Designing a minibinder against formyltetrahydrofolate synthetase

The binder covers a mostly helical surface of formyltetrahydrofolate synthetase from Eggerthella sp., where a hydrophobic patch of leucine, isoleucine and tyrosine lies beside several glutamates and the start of the chain.

Target sequence, possibly one domain of the protein: MEAKDAKLVLTAALRKMNANTGRKTTLDKAIDSLSSYPAREAIARRDPSAKYSEGLAVAIEMAYNGEAKNKTFARYILDELKGRLSE

Starting 71-residue minibinder: MSEKERKEFEKIAKRKKKRAKKFKKQGKDKPTFVLKLQVRIIERALNGKMTAEIAAEITRDFDKLLERLLQ

Backbone model:
């Protein structure tokens, strides 16, 4: 999975979530709210773009996790991804 | 994750990596993206960052989407 493609999905999902909920959060803050792991992985790999590919993977996991809470952004991300793949 | 599950996940990831390279050479971007995403999910499970059950569920669901893309 290319990090630029992951960033596009995450950005589009965020724009829709912000528009629908009235939130004004940024992409970096929204990814951090899902998990600290994407940012930590980007640092560990010395690759800032890893935040987006890991962020997408974490969001998908969270959307499928029946025990996870605060899944709003994760649901927007999964819906955006599936919509783009179905076009 | 059991050793049996680990070996099965490794086999699936290897196969999906090969398929992704094939579709990339054909310029089929959506199948390539799905396969690379599934590999990332499986690798997270192999590294203990996701349960095997959730990774398998995601992989199966995206296999259905992949099948539709290839029709």
């Amino acid at each position: 999975m290319e990090a630029k493609d992951a960033k596009l999905v995450l950005t589009a999902a965020l724009r829709k979530m912000n528009a629908n909920t009235g939130r004004k959060t940024t992409l970096d803050k929204a990814i951090d709210s899902l998990s600290s792991y994407p940012a930590r992985e980007a640092i560990a790999r010395r690759d800032p773009s890893a935040k987006y590919s890991e962020g997408l993977a974490v969001a998908i996991e969270m959307a499928y996790n029946g025990e996870a809470k605060n899944k709003t952004f994760a649901r927007y991300i999964l819906d955006e991804l599936k919509g783009r793949l179905s076009e | 994750m059991s050793e049996k599950e680990r070996k099965e996940f490794e086999k699936i990831a290897k196969r999906k990596k090969k398929r992704a390279k094939k579709f990339k050479k054909q310029g089929k971007d959506k199948p390539t993206f799905v396969l690379k995403l599934q590999v990332r999910i499986i690798e997270r499970a192999l590294n203990g960052k996701m349960t095997a059950e959730i990774a398998a569920e995601i992989t199966r669901d995206f296999d259905k989407l992949l099948e539709r893309l290839l029709q």

The binder meets this surface with its second and third helices and the loop between them. Each variant is made from the template, the best design so far, and replaces it only if predicted binding is stronger. Target residues are labelled as such, and all others are the binder's. The structures and binding effects are computed estimates that still need experimental confirmation.

1. Problem: What does R40H/E57F do? Solution: Predicted binding is about the same. H40 trades a salt bridge to target E54 for a hydrogen bond, touches target M1 and removes a repulsion with target R45. F57 rests on target Y64, as the glutamate does.

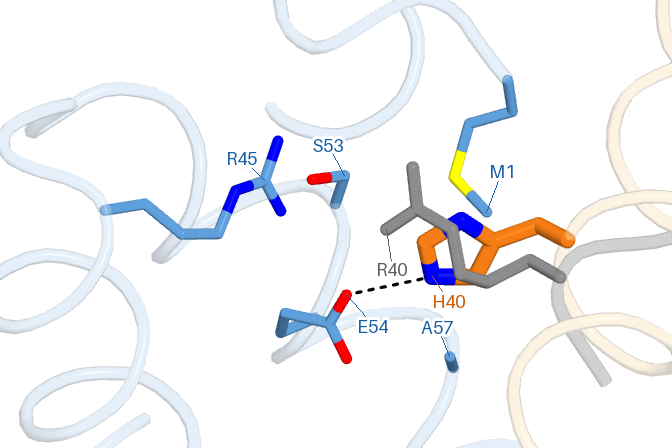
R40H near target M1, R45 and E54, with the old side chain gray, the new one orange and target residues blue. These views use one predicted model apiece and draw its polar contacts as dashes; the text goes by what most predictions agree on, which may be fewer bonds.

2. Problem: How does R44K/L65K fare? Solution: Predicted binding hardly changes. K44 keeps the salt bridge to target E54, loses the one to target E61 and meets target A57. K65 gives up most of leucine's packing against target K82 and L85. New contacts elsewhere, including F62 with target I60, may compensate.

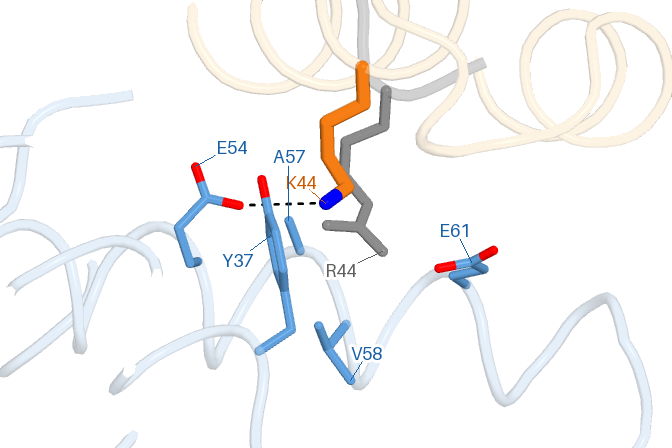
R44K beside target E54, A57 and E61.

3. Problem: What about R44E/L69F? Solution: Predicted binding is weaker. Arginine's salt bridges to target E54 and E61 give way to a negative charge near target E54. That reversal probably outweighs the closer packing of F69 against target L85.

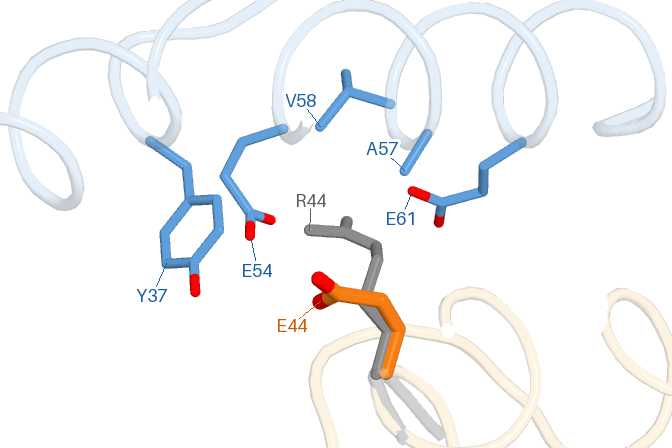
R44E beside target E54 and E61.

4. Problem: What follows from K36V/R40F? Solution: The variant has weaker predicted binding. The salt bridges from K36 to target E2 and from R40 to target E54 disappear, as does that from R44 to target E61. F40 lies against target M1, S53 and A57, but this apparently cannot replace the charge pairs.

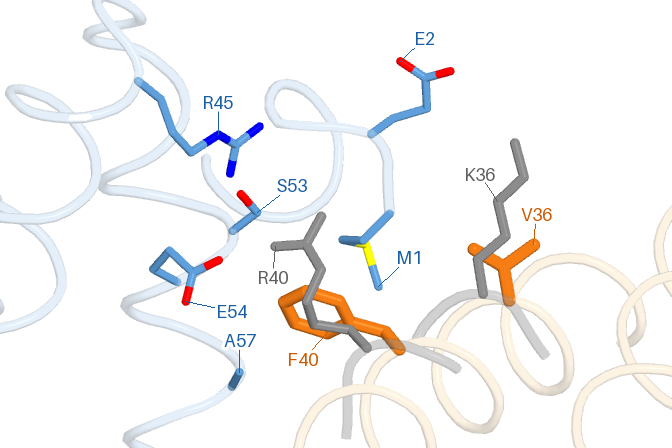
R40F and K36V near target M1, E2, E54 and A57.

5. Problem: What is the effect of K30W/F62L? Solution: Predicted binding is much weaker. W30 leans on target R84 and L85 but lacks lysine's hydrogen bonds to the backbone of target R84 and E87. Where F62 nestles against target L78, L81 and K82, leucine only grazes target L81. Either loss could contribute.

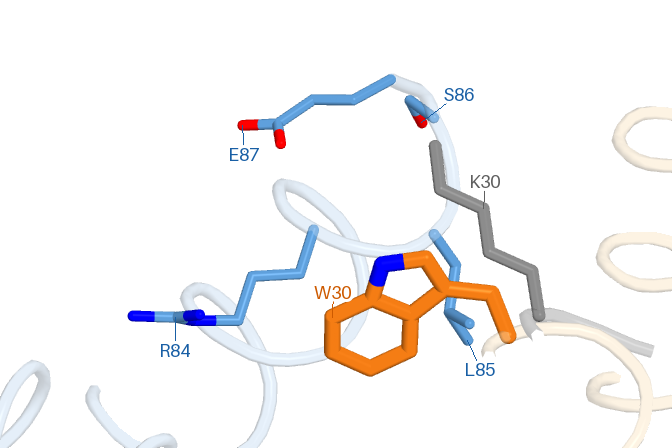
K30W beside target R84, L85 and E87.

6. Problem: How does K49E/F62L compare? Solution: Binding is predicted to be weaker than the template's. E49 swaps packing against target Y37 for a hydrogen bond to it, while L62 makes no lasting target contact. F62L is shared with the previous variant, which suggests that leucine is too small here.

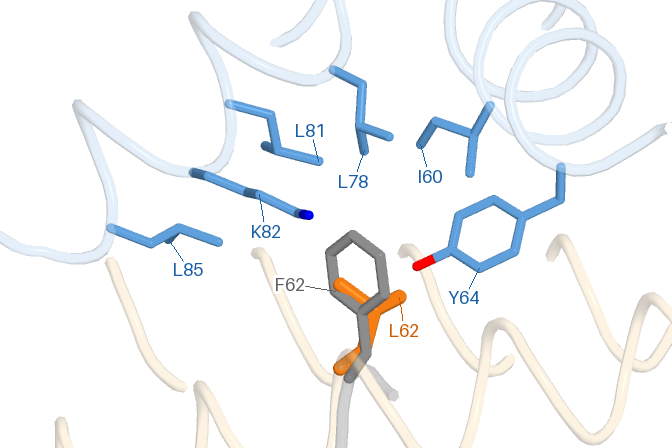
F62L near target L78, L81 and K82.

7. Problem: What happens with E57I/F62V? Solution: Much weaker binding is predicted. I57 still lies against target Y64, but V62 falls short of target L78, L81 and K82. Leaving that largely nonpolar patch unfilled is the likelier cause.

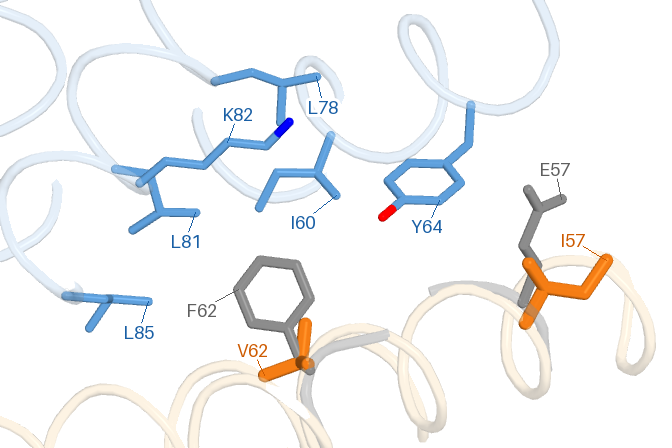
F62V and E57I near target Y64, L78, L81 and K82.

8. Problem: Where does M50E/R60K lead? Solution: Predicted binding becomes much weaker. M50 is a neutral neighbour for target E61, whereas E50 sets one acid against another, and I58 also loses its hold on target I60 and Y64. Position 60 of the binder has no stable target contact either way, so the repulsion is the main suspect.

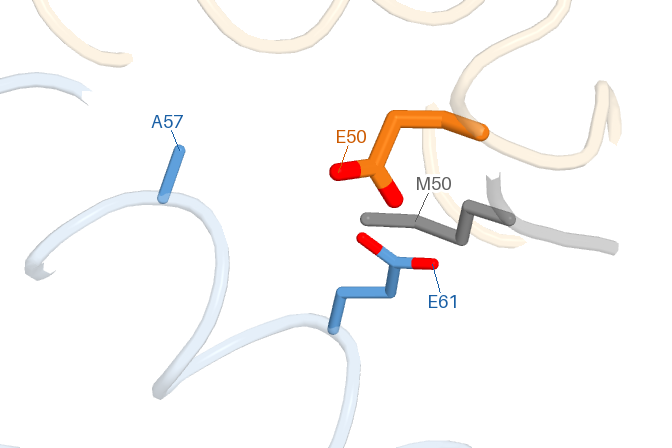
M50E beside target A57 and E61.

9. Problem: What does K49H/E57S do? Solution: It leaves predicted binding essentially level. H49 keeps the contact with target Y37, while the short S57 only brushes target Y64. R44 loses its salt bridge to target E54, perhaps offset by added packing from F33 and F62.

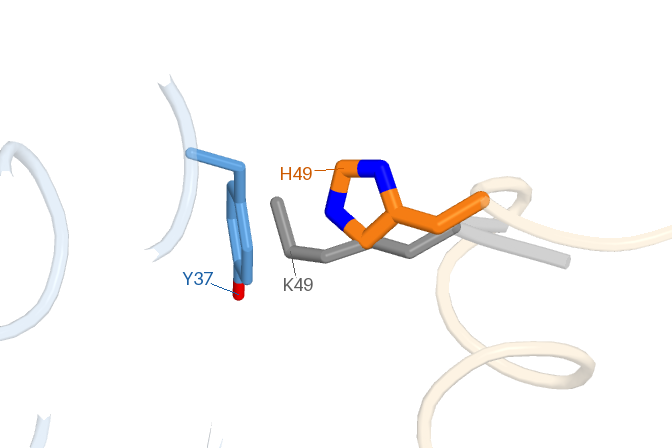
K49H beside target Y37.

10. Problem: How does S2T/R40K fare? Solution: Predicted binding is stronger, and this variant becomes the template. K40 keeps the salt bridge to target E54 and adds packing against target M1, though it remains near the positive target R45. Neither S2 nor T2 engages the target, so lysine's fit is a plausible but unproven explanation.

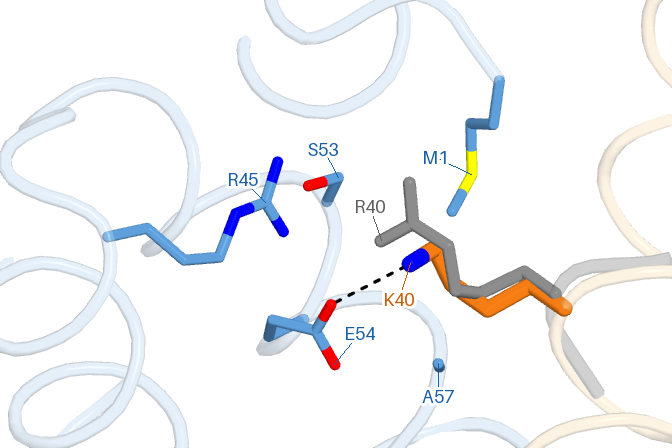
R40K near target M1, R45 and E54.

11. Problem: What comes of K40R/L69F? Solution: Predicted binding is much weaker. Restoring arginine keeps the bridge to target E54 but loses the contact with target M1. F69, like leucine, only skims target L85. These modest contact changes do not fully explain so large a drop.

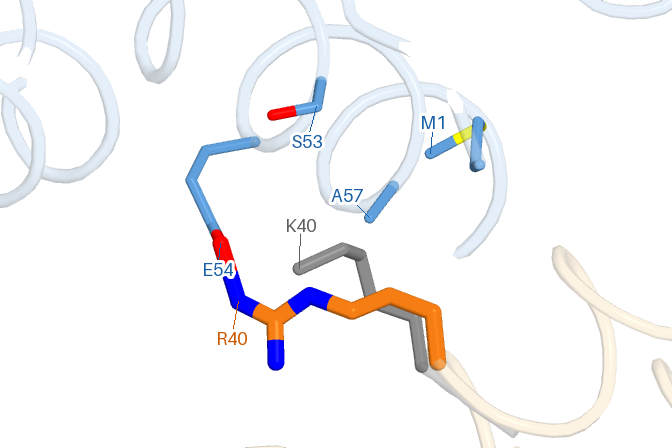
K40R near target M1 and E54.

12. Problem: What about K36R/K40E? Solution: The pair gives weaker predicted binding. R36 keeps the positive charge yet loses lysine's contacts with target M1 and E2. E40 leaves target M1 and turns attraction to target E54 into repulsion. Both substitutions may carry a cost.

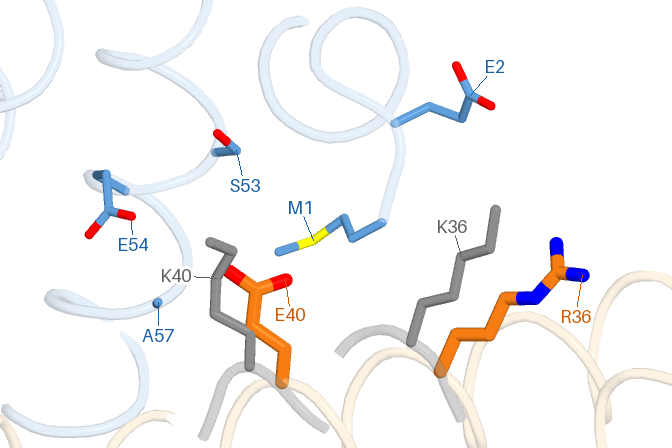
K40E and K36R near target M1, E2 and E54.

13. Problem: What is the effect of K36V/I58D? Solution: Binding is predicted to be much weaker. The variant cannot be placed reliably on the target, so its contacts are unknown. In the template, K36 pairs with target E2 and I58 sits against target I60 and Y64, where burying a charged aspartate would probably be costly.

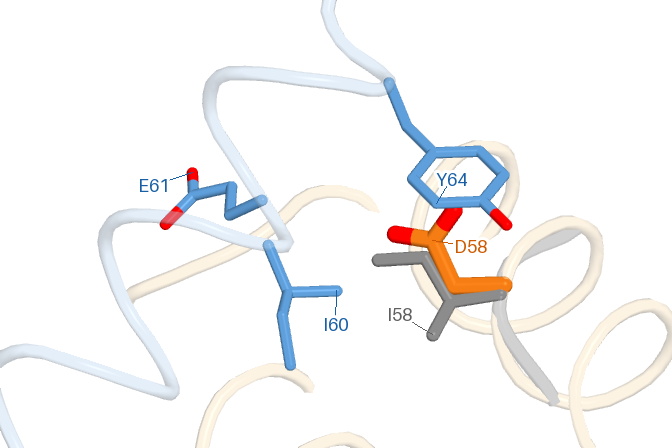
I58D, overlaid on the template's pose, near target I60, E61 and Y64.

14. Problem: How does K49I/L65W compare? Solution: Predicted binding comes out weaker. I49 stays against target Y37, and W65 reaches target L81 and K82 as well as target L85. However, K30, K40 and F62 lose their packing against target L85, M1 and L78, respectively. The bulky ring may disturb the wider fit.

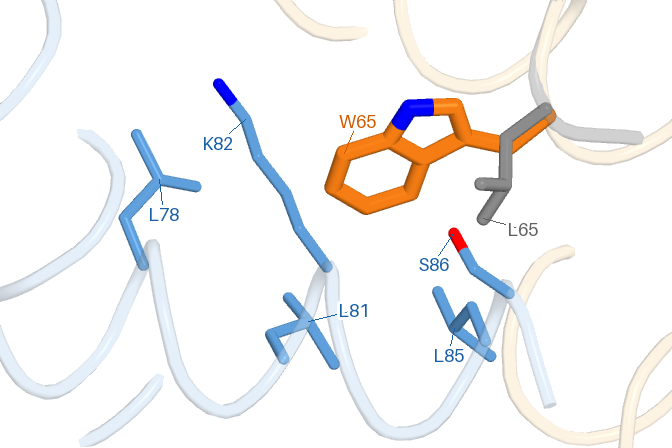
L65W beside target L81, K82 and L85.

15. Problem: What happens with V34M/F62M? Solution: Weaker binding is predicted. M34 preserves valine's contact with target L85, but M62 leaves target L78, L81 and K82 and only just reaches target I60. A flexible hydrophobic chain seems a poor stand-in for the aromatic ring.

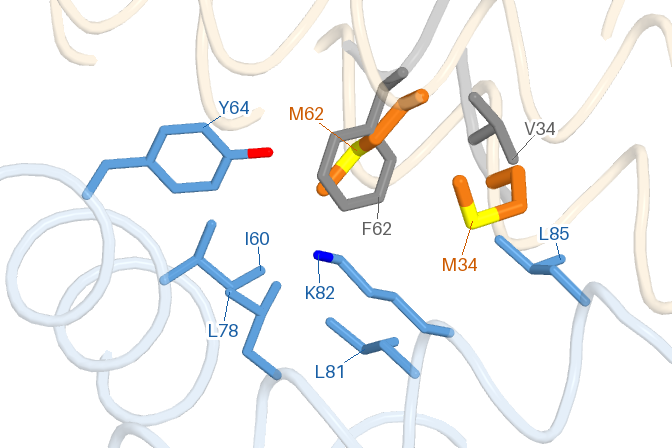
F62M and V34M near target I60, L78, L81 and L85.

16. Problem: Where does E57K/I58N lead? Solution: Predicted binding is much weaker. Both new side chains touch target Y64, but N58 loses isoleucine's contact with target I60. Together with the I58D variant, this suggests that polar groups suit this spot poorly, although neither substitution is tested alone.

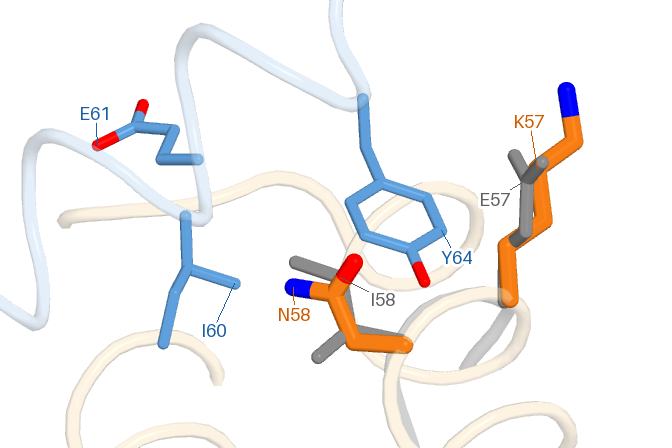
I58N and E57K near target I60, E61 and Y64.

17. Problem: What follows from K36Q/M50V? Solution: Predicted binding is stronger, and both substitutions enter the template. Q36 gives up the salt bridge to target E2 but stays against target M1 and hydrogen-bonds to its backbone. V50 keeps the contact with target E61, while I41 shifts from target A57 to target I60 and E61. The gain may reflect the hydrogen bond, the repacking or both.

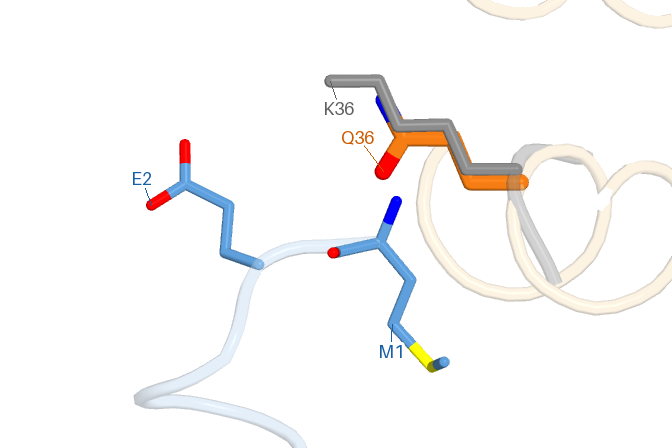
K36Q beside target M1 and E2.

The best design overall carries S2T/K36Q/R40K/M50V. Its predicted binding is stronger than the starting design's, and its interface is modelled with confidence.

Final sequence: MTEKERKEFEKIAKRKKKRAKKFKKQGKDKPTFVLQLQVKIIERALNGKVTAEIAAEITRDFDKLLERLLQ

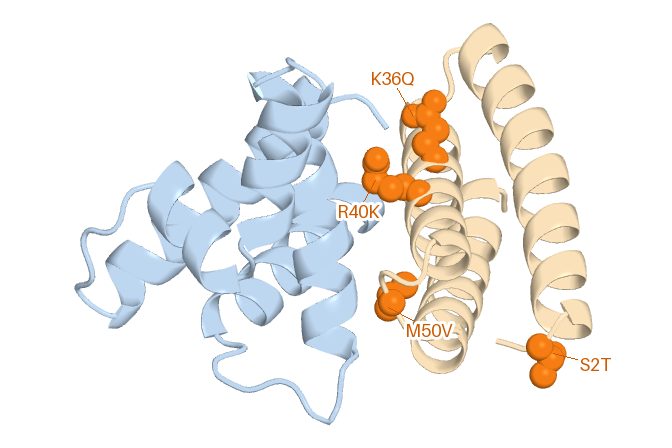
The final complex, with the target pale blue, the binder pale orange and side chains that differ from the start as orange spheres.

What does this target want from a binder? On its hydrophobic patch, the predictions favor nonpolar I58 against target I60 and Y64, and aromatic F62 among target I60, Y64, L78 and L81. F33, V34 and L65 extend that packing, while K30 hydrogen-bonds to the backbone at the target's C-terminus.

Near target E54 and E61, the predictions favor positive side chains, K40 and R44, and an uncharged one such as V50. At target M1 they favor Q36, which can both pack and hydrogen-bond. Binder positions 49 and 57 appear more tolerant.

The predictions argue against acids at binder positions 40, 44 and 50, polar residues at 58, and smaller, nonaromatic residues at 62. Added bulk at 30, 65 or 69 also accompanies weaker predicted binding. Because the substitutions come in pairs, each single-position preference remains an inference.